Point mutations in an antibody Fv directed at a Salinisphaera protein-glutamate methylesterase

The starting design was a 235-residue antibody Fv, modelled with both variable domains set against a surface of helix, strand and loop on protein-glutamate methylesterase from Salinisphaera. All structures were predicted, and every change in binding was calculated from them rather than measured.

Target sequence: MSESGYAALAIGGSAGSLEVLCGILEGLVSPTRLAVVVCLHTASREIGELCTVLSRHSALPVIEAQESAAVAPNQVHVAGGGYHLLVERAATFALCAGPRIQYARPSIDVLFESMADTYRRRLAGMLLSGANGDGAAGLRAIHRLGGLTIVQSPETASAPEMPQAALKLFAPDRQNTPDQLIDAVRGISRLAR

Starting design: VH: QVQLQQSGPRLVRPSQTLSLTCAISGDSVSNTVVTWSWIRQSPSRGLEWLGRTEYSGEPYNKYAVSVESRITVNPDTSRNQFTLQLNSVTPEDTALYYCARPLGPGGSNNALAYWGQGTLVTVSS VL: QSALTQPASVSGSPGQSITISCTGTSSEVENLDGVHWYQQHPDKAPKVLLYEDSKRPSGVSSRFSGSKSGNTASLTISGLQAEDQADYHCQSVNFFGRLVFGGGTKLTVL

Co-folded model of the target and the binder:
Amino acid sequence: MSESGYAALAIGGSAGSLEVLCGILEGLVSPTRLAVVVCLHTASREIGELCTVLSRHSALPVIEAQESAAVAPNQVHVAGGGYHLLVERAATFALCAGPRIQYARPSIDVLFESMADTYRRRLAGMLLSGANGDGAAGLRAIHRLGGLTIVQSPETASAPEMPQAALKLFAPDRQNTPDQLIDAVRGISRLAR
Amino acid sequence: QVQLQQSGPRLVRPSQTLSLTCAISGDSVSNTVVTWSWIRQSPSRGLEWLGRTEYSGEPYNKYAVSVESRITVNPDTSRNQFTLQLNSVTPEDTALYYCARPLGPGGSNNALAYWGQGTLVTVSS
Amino acid sequence: QSALTQPASVSGSPGQSITISCTGTSSEVENLDGVHWYQQHPDKAPKVLLYEDSKRPSGVSSRFSGSKSGNTASLTISGLQAEDQADYHCQSVNFFGRLVFGGGTKLTVL
Repeated sequence: MSESGYAALAIGGSAGSLEVLCGILEGLVSPTRLAVVVCLHTASREIGELCTVLSRHSALPVIEAQESAAVAPNQVHVAGGGYHLLVERAATFALCAGPRIQYARPSIDVLFESMADTYRRRLAGMLLSGANGDGAAGLRAIHRLGGLTIVQSPETASAPEMPQAALKLFAPDRQNTPDQLIDAVRGISRLAR
Repeated sequence: QVQLQQSGPRLVRPSQTLSLTCAISGDSVSNTVVTWSWIRQSPSRGLEWLGRTEYSGEPYNKYAVSVESRITVNPDTSRNQFTLQLNSVTPEDTALYYCARPLGPGGSNNALAYWGQGTLVTVSS
Repeated sequence: QSALTQPASVSGSPGQSITISCTGTSSEVENLDGVHWYQQHPDKAPKVLLYEDSKRPSGVSSRFSGSKSGNTASLTISGLQAEDQADYHCQSVNFFGRLVFGGGTKLTVL
């Protein structure tokens, strides 16, 4: 028998992704059994400001992911700057000081690959507007391990390079406009188990 | 141009395995940015997507829930084809079977643009 | 109990416009991806007519148009012609990445 609900949603983006992400967070239902983990390429090392902005748009609490903390349902966790964020098999966060990937730390690929290993078919992944290809390989890893894969439609992205990189690499399950992404998050959060 | 040519037996006995082949020209089954699907059609169920294979060094597959315990879809890169195997068939598996490929990344990965000619498979004693 | 519901049949006269509906649950189908439409003549494979709600592949007449509102997509055929007599299927992708089809609509041109 197949499981029909998601445990986690992973979201990655960079240039032009903040407005879309805010809309996505407005789509979340509360309460939900969904755990949400976000990795944005941001210049700011002060993650508290980002969490404050995102919190205005989210029915769920938005906090910086903390090393060794559980990936909690009904919560949005944001990757901080300076280290890669990973999710271990026990569904806890880890930080890693490995090399930058496509000039990024945190890397969307690192987060997505680790979450794919942990959640497999219970993971949904979204890749938004961004100026480089980080996240494309990670989204493919989610796909290959049975998770749902969604890219923002490149024609709607202010920086289409990130979703285009995924589309050049594999066939994601969906290409969605920002409005469709909001609706998708609503559905995923309602169906979460 | 992409063309899909089907082959396989038209009559299968209950409890046996239905096996069909879809030969590809104008594209490669190892094309990593498209998927290769099997669909069937019957008067009672209409069109029903059965599953797909996606290749990137090795096959990755997704199947419809209704058949996932009985179905296998296999790419064959040496012959540029993909196959359907449906185990333990019953008369309810009697249908017109199609293989298909989507438009692709310039259009849609879910809109099926290229279809085989169809193979009517009857499951009967 | 299809994920997508279509009327079983519609009819129209040459020159008229007709609309075929496709309705799904908003949480599973419509809100994750666009809706695709297929035309199928007797004894032939389906042919993609529209994709992503309203986009036409090369070679498809502008008499075919599509829209989507809420959890209902619509195919409109204007200037109905005898060769439009066919079965019409809608299709989308559910939350779990599986393709789902409507039950089909038989269009009769009188």

Residues were numbered sequentially along each chain, without an antibody numbering scheme. Heavy-chain CDR-H2 lay against target His143 and Arg144, while heavy-chain Arg52 and Lys62 formed salt bridges with target Asp173. The light-chain loops CDR-L1 and CDR-L3 together covered target Arg174, the helix bearing Ala184 and Leu191, and the target's N-terminal loop. This design served as the initial running best.

Round 1 introduced light-chain Gly97→Tyr in CDR-L3, where the glycine only grazed target Leu148 and Asp173. The variant ranked worse and was set aside. The complex could not be modelled with confidence, so any explanation is tentative, but a large ring may not have fitted where there had been no side chain.

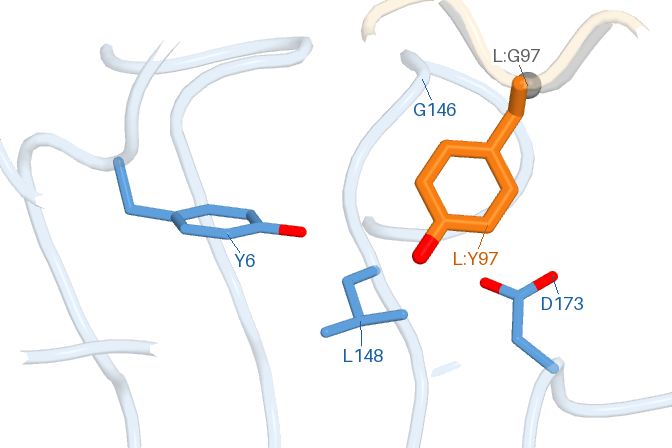
Light-chain Gly97→Tyr near target Tyr6, Leu148 and Asp173, with the old binder laid onto the new pose, the old residue in gray, the new in orange and target residues in blue. Dashes in these pictures mark polar contacts in a single prediction; some don't hold up in repeat predictions, and the text doesn't count them.

In round 2, light-chain Leu32→Tyr replaced a CDR-L1 side chain that rested against target Ala184. The calculation disfavored the mutation, and leucine stayed. No reliable pose emerged to explain this, although the longer, more rigid tyrosine may have been hard to accommodate beside the helix.

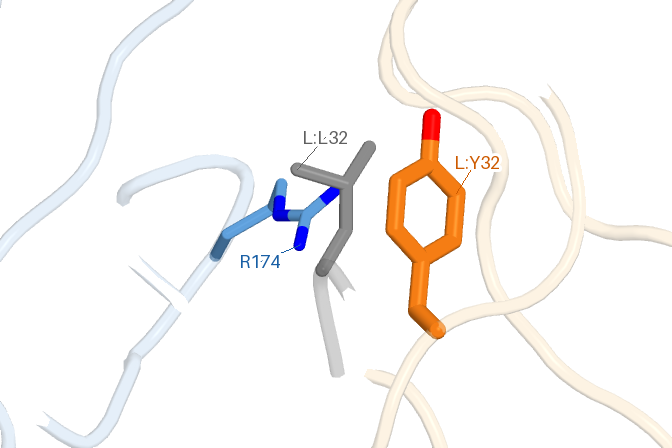
Light-chain Leu32→Tyr and target Arg174, with the old binder superimposed on the new pose.

Round 3 tested heavy-chain Tyr60→Trp in CDR-H2, where the tyrosine lay against target His143 and Arg144. The result was a predicted loss, leaving the starting design as the running best. The placement of this variant was also uncertain. One possibility is that the broader indole ring did not suit the space tyrosine had occupied.

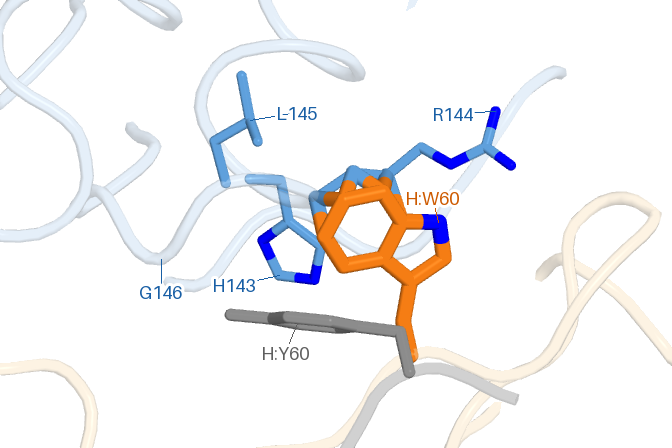
Heavy-chain Tyr60→Trp beside target His143, Arg144, Leu145 and Gly146.

Heavy-chain Ser56→Asp, in round 4, changed a CDR-H2 residue that hydrogen-bonded to target Arg144. The variant ranked far better and became the running best. Aspartate formed salt bridges with target Arg140 and Arg144, with packing and a backbone hydrogen bond to the latter. Elsewhere, light-chain Phe95 gained contact with target Arg174. Arg140 and Arg144 sit about one helical turn apart, and the gain probably came from offering this positive patch a carboxylate in place of a neutral hydroxyl.

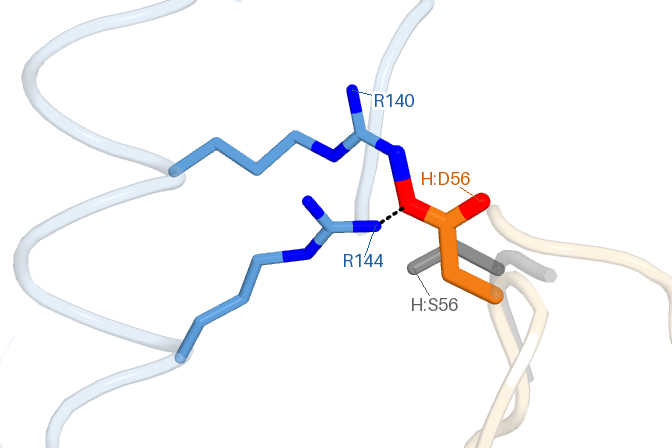
Heavy-chain Ser56→Asp with target Arg140 and Arg144.

Round 5 made heavy-chain Thr35→Pro in CDR-H1, at a residue in marginal contact with target Ala171. Predicted binding was essentially unchanged, and the mutation was not kept. Proline settled against Ala171, but heavy-chain Asp56 lost its backbone hydrogen bond to target Arg144, so small effects may have cancelled.

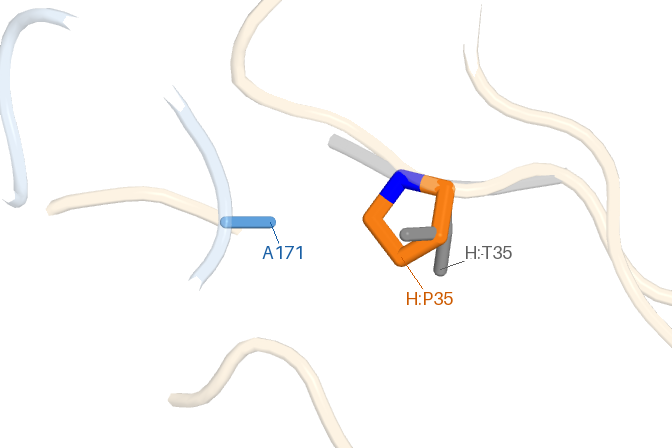
Heavy-chain Thr35→Pro next to target Ala171.

Round 6 examined light-chain Phe95→Gln in CDR-L3. The phenylalanine lay against target Arg174, Ala184, Gly187 and Leu191 and made a backbone hydrogen bond to target Tyr6. The mutation was predicted to destabilize the complex severely and was dropped. Glutamine preserved the bond to Tyr6 but none of the packing, and the backbone hydrogen bond between heavy-chain Asp56 and target Arg144 also disappeared. A polar amide was probably a poor partner for this largely nonpolar face of the target helix.

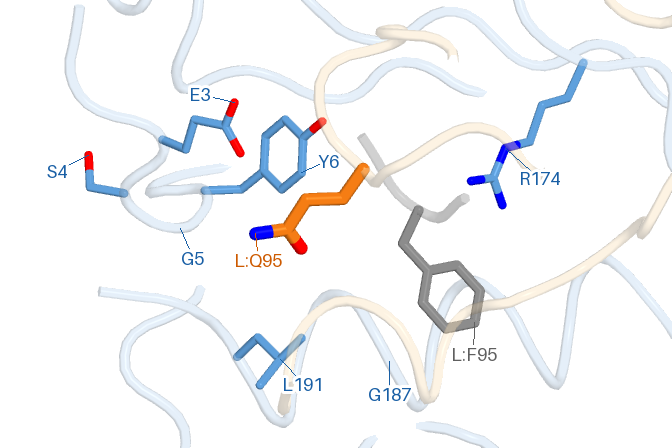
Light-chain Phe95→Gln among target Tyr6, Arg174, Gly187 and Leu191.

The neighbouring CDR-L3 position was changed in round 7 by light-chain Phe96→Lys. In the running best, this ring contacted target Glu3, Tyr6 and Leu191. The variant ranked worse, so phenylalanine was retained. Lysine only brushed target Ser2, Glu3, Tyr6 and Leu148, forming no salt bridge with the glutamate. Light-chain Phe95 also lost its backbone hydrogen bond to target Tyr6 and its contact with Ala184, suggesting that the ring at position 96 both covered the target and helped to seat the loop.

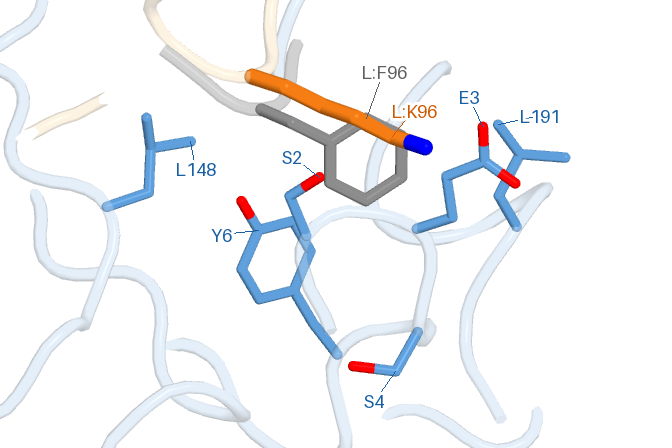
Light-chain Phe96→Lys with target Ser2, Glu3, Tyr6, Leu148 and Leu191.

Round 8 introduced heavy-chain Asp56→Glu, lengthening the CDR-H2 side chain that paired with target Arg140 and Arg144. This was disfavored by the calculation, and aspartate remained. Glutamate kept the salt bridge to Arg144 but lost the packing and backbone hydrogen bond there, and it merely rested against Arg140. Negative charge alone appeared insufficient: the extra methylene probably moved the carboxylate away from the spot where it could engage both arginines.

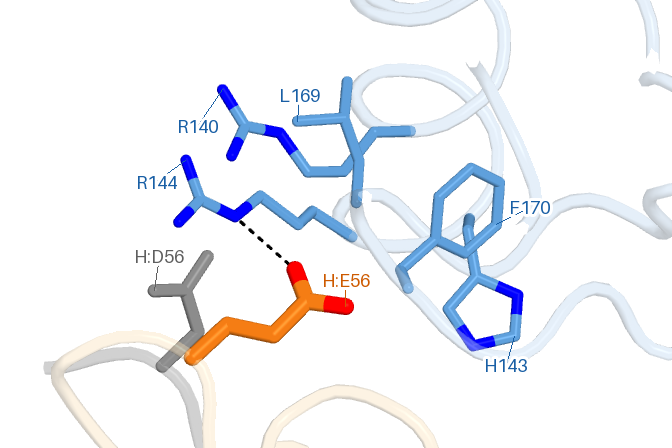
Heavy-chain Asp56→Glu near target Arg140, His143 and Arg144.

In round 9, light-chain Glu30→Asp shortened a CDR-L1 side chain that formed a salt bridge with target Arg190 in the running best. A large predicted loss followed, and the mutation was discarded. The modelled pose was too uncertain for new contacts to be assigned. Aspartate may have fallen short of Arg190 or altered the shape of the loop, but neither could be established.

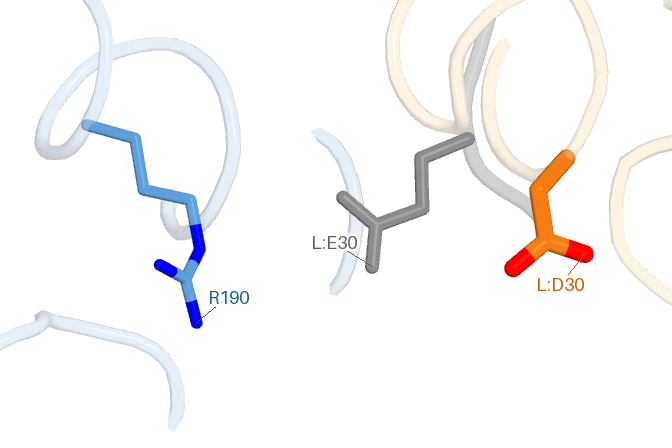
Light-chain Glu30→Asp and target Arg190.

Round 10 tested light-chain Gly34→Ser, at a CDR-L1 position that scarcely reached target Gln180. The mutation was predicted to stabilize the complex and joined heavy-chain Asp56 in the running best. Serine formed a hydrogen bond with Gln180. In addition, heavy-chain Asp56 gained packing against target Arg140, and light-chain Phe96 against target Ser4 and Gly5. A small polar side chain plausibly closed the gap to the glutamine, although the adjustments elsewhere may have contributed.

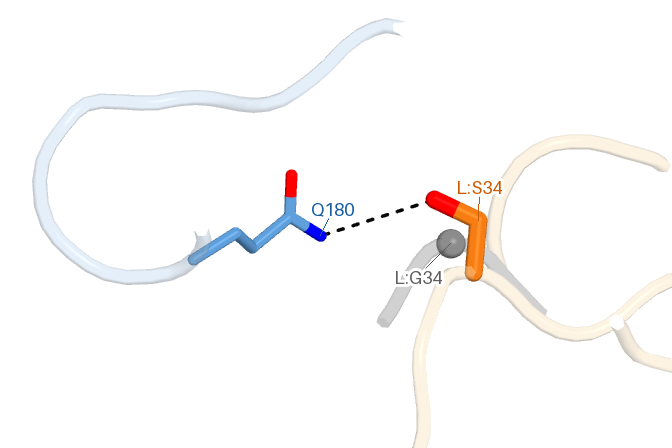
Light-chain Gly34→Ser beside target Gln180.

Light-chain Phe95→Leu followed in round 11. At this stage the CDR-L3 phenylalanine covered target Ala184, Gly187 and Leu191 and retained its backbone hydrogen bond to target Tyr6. The calculation favored the mutation, which was carried forward. Leucine maintained all of these contacts, while light-chain Val93 gained packing and a backbone hydrogen bond with target Arg174, and light-chain Phe96 gave up its contacts with target Ser4 and Gly5. Taken with the glutamine variant, this suggested that the site called for a hydrophobic side chain but did not require an aromatic one. The smaller leucine may have let the loop settle closer to the target strand carrying Arg174.

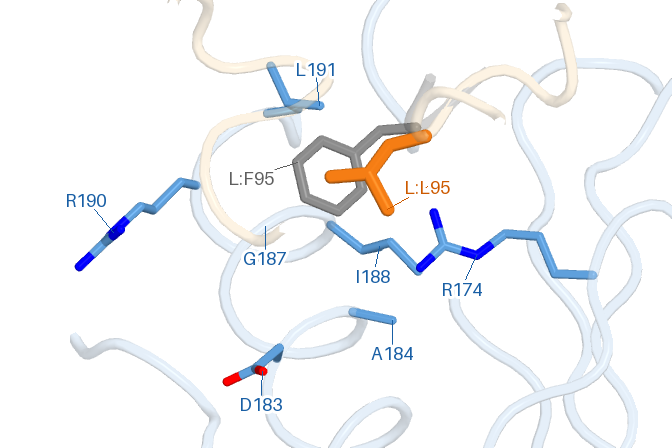
Light-chain Phe95→Leu with target Arg174, Ala184, Gly187 and Leu191.

Round 12 made light-chain Asn31→Asp in CDR-L1, where the asparagine leaned on target Asp183. The variant ranked about level with the running best and did not replace it. The new aspartate kept only a faint contact with Asp183, as might be expected of like charges, and light-chain Val93 lost its backbone hydrogen bond to target Arg174. These contact changes did not explain the neutral outcome.

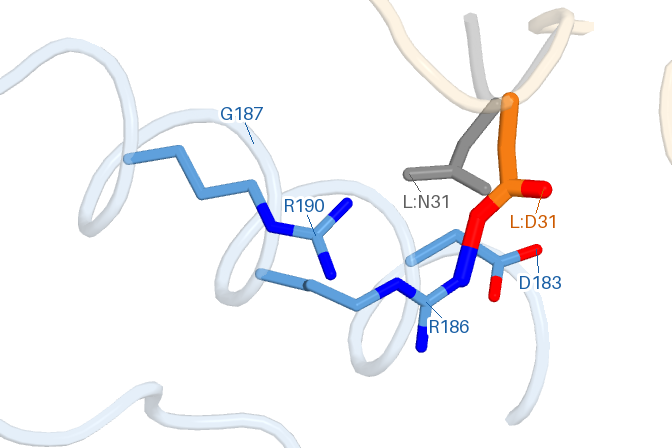
Light-chain Asn31→Asp near target Asp183, Arg186, Gly187 and Arg190.

In round 13, light-chain Asp53→Glu extended a CDR-L2 residue lying just within reach of target Gln180. The calculation showed no appreciable difference, and aspartate was kept. Glutamate made the same glancing contact, consistent with a peripheral position where neither acid contributed much.

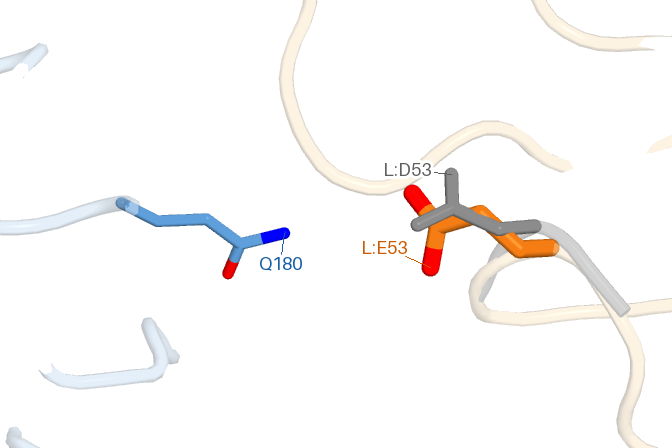
Light-chain Asp53→Glu and target Gln180.

Round 14 examined light-chain Val93→His in CDR-L3, where valine lay against target Arg174 and made a backbone hydrogen bond to it. The variant ranked worse and was not adopted. Histidine still contacted Arg174, but the hydrogen bond was gone. The larger ring may have displaced the loop backbone. Because the same bond was lost without a clear penalty in round 12, a poorer fit of the side chain itself probably also mattered.

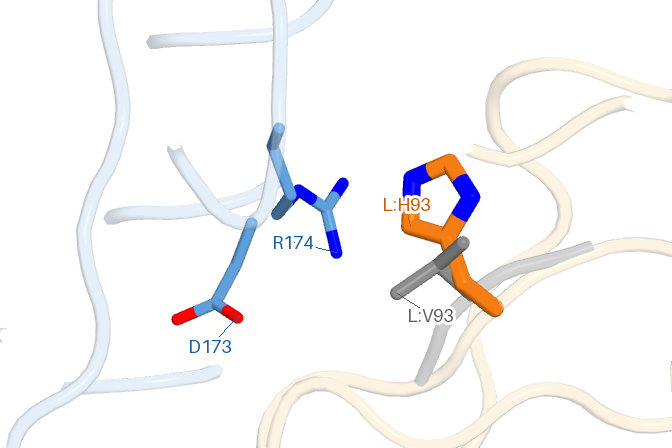
Light-chain Val93→His beside target Asp173 and Arg174.

The best design overall was the one from round 11, which combined heavy-chain Ser56→Asp with light-chain Gly34→Ser/Phe95→Leu. It ranked far better than the starting design, and its interface was predicted with confidence.

Final design: VH: QVQLQQSGPRLVRPSQTLSLTCAISGDSVSNTVVTWSWIRQSPSRGLEWLGRTEYDGEPYNKYAVSVESRITVNPDTSRNQFTLQLNSVTPEDTALYYCARPLGPGGSNNALAYWGQGTLVTVSS VL: QSALTQPASVSGSPGQSITISCTGTSSEVENLDSVHWYQQHPDKAPKVLLYEDSKRPSGVSSRFSGSKSGNTASLTISGLQAEDQADYHCQSVNLFGRLVFGGGTKLTVL

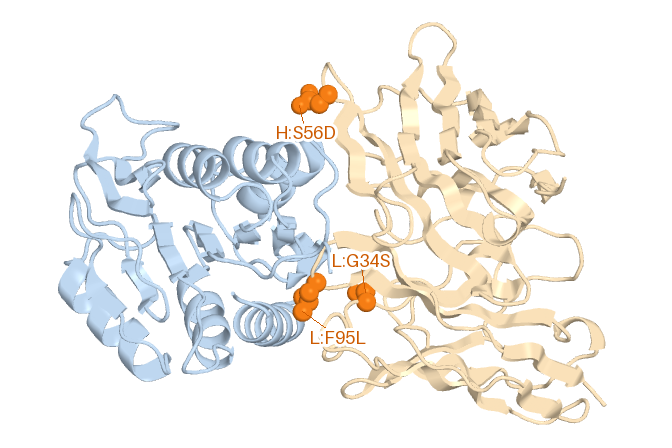
The whole final complex, with the target in pale blue, the binder in pale orange and the side chains that differ from the start as orange spheres.

Against this target, the predictions favored acidic side chains of a particular length opposite the helical arginines: aspartate at heavy-chain 56 for target Arg140 and Arg144, and glutamate at light-chain 30 for target Arg190. They also favored hydrophobic cover from CDR-L3, with leucine ahead of phenylalanine at light-chain 95 against target Ala184, Gly187 and Leu191, and phenylalanine at light-chain 96 beside target Tyr6. Serine was preferred to glycine at light-chain 34, where it could hydrogen-bond to target Gln180, and compact valine to histidine at light-chain 93, next to target Arg174. The salt bridges from heavy-chain Arg52 and Lys62 to target Asp173 were present in both the starting and final models, although their contribution was not tested.

The predictions argued against polar or charged replacements at light-chain 95 and 96, and against larger aromatic residues at light-chain 32, light-chain 97 and heavy-chain 60. They tolerated an exchange of aspartate and glutamate at the edge of the interface, but disfavored it where the acid already paired with a target arginine.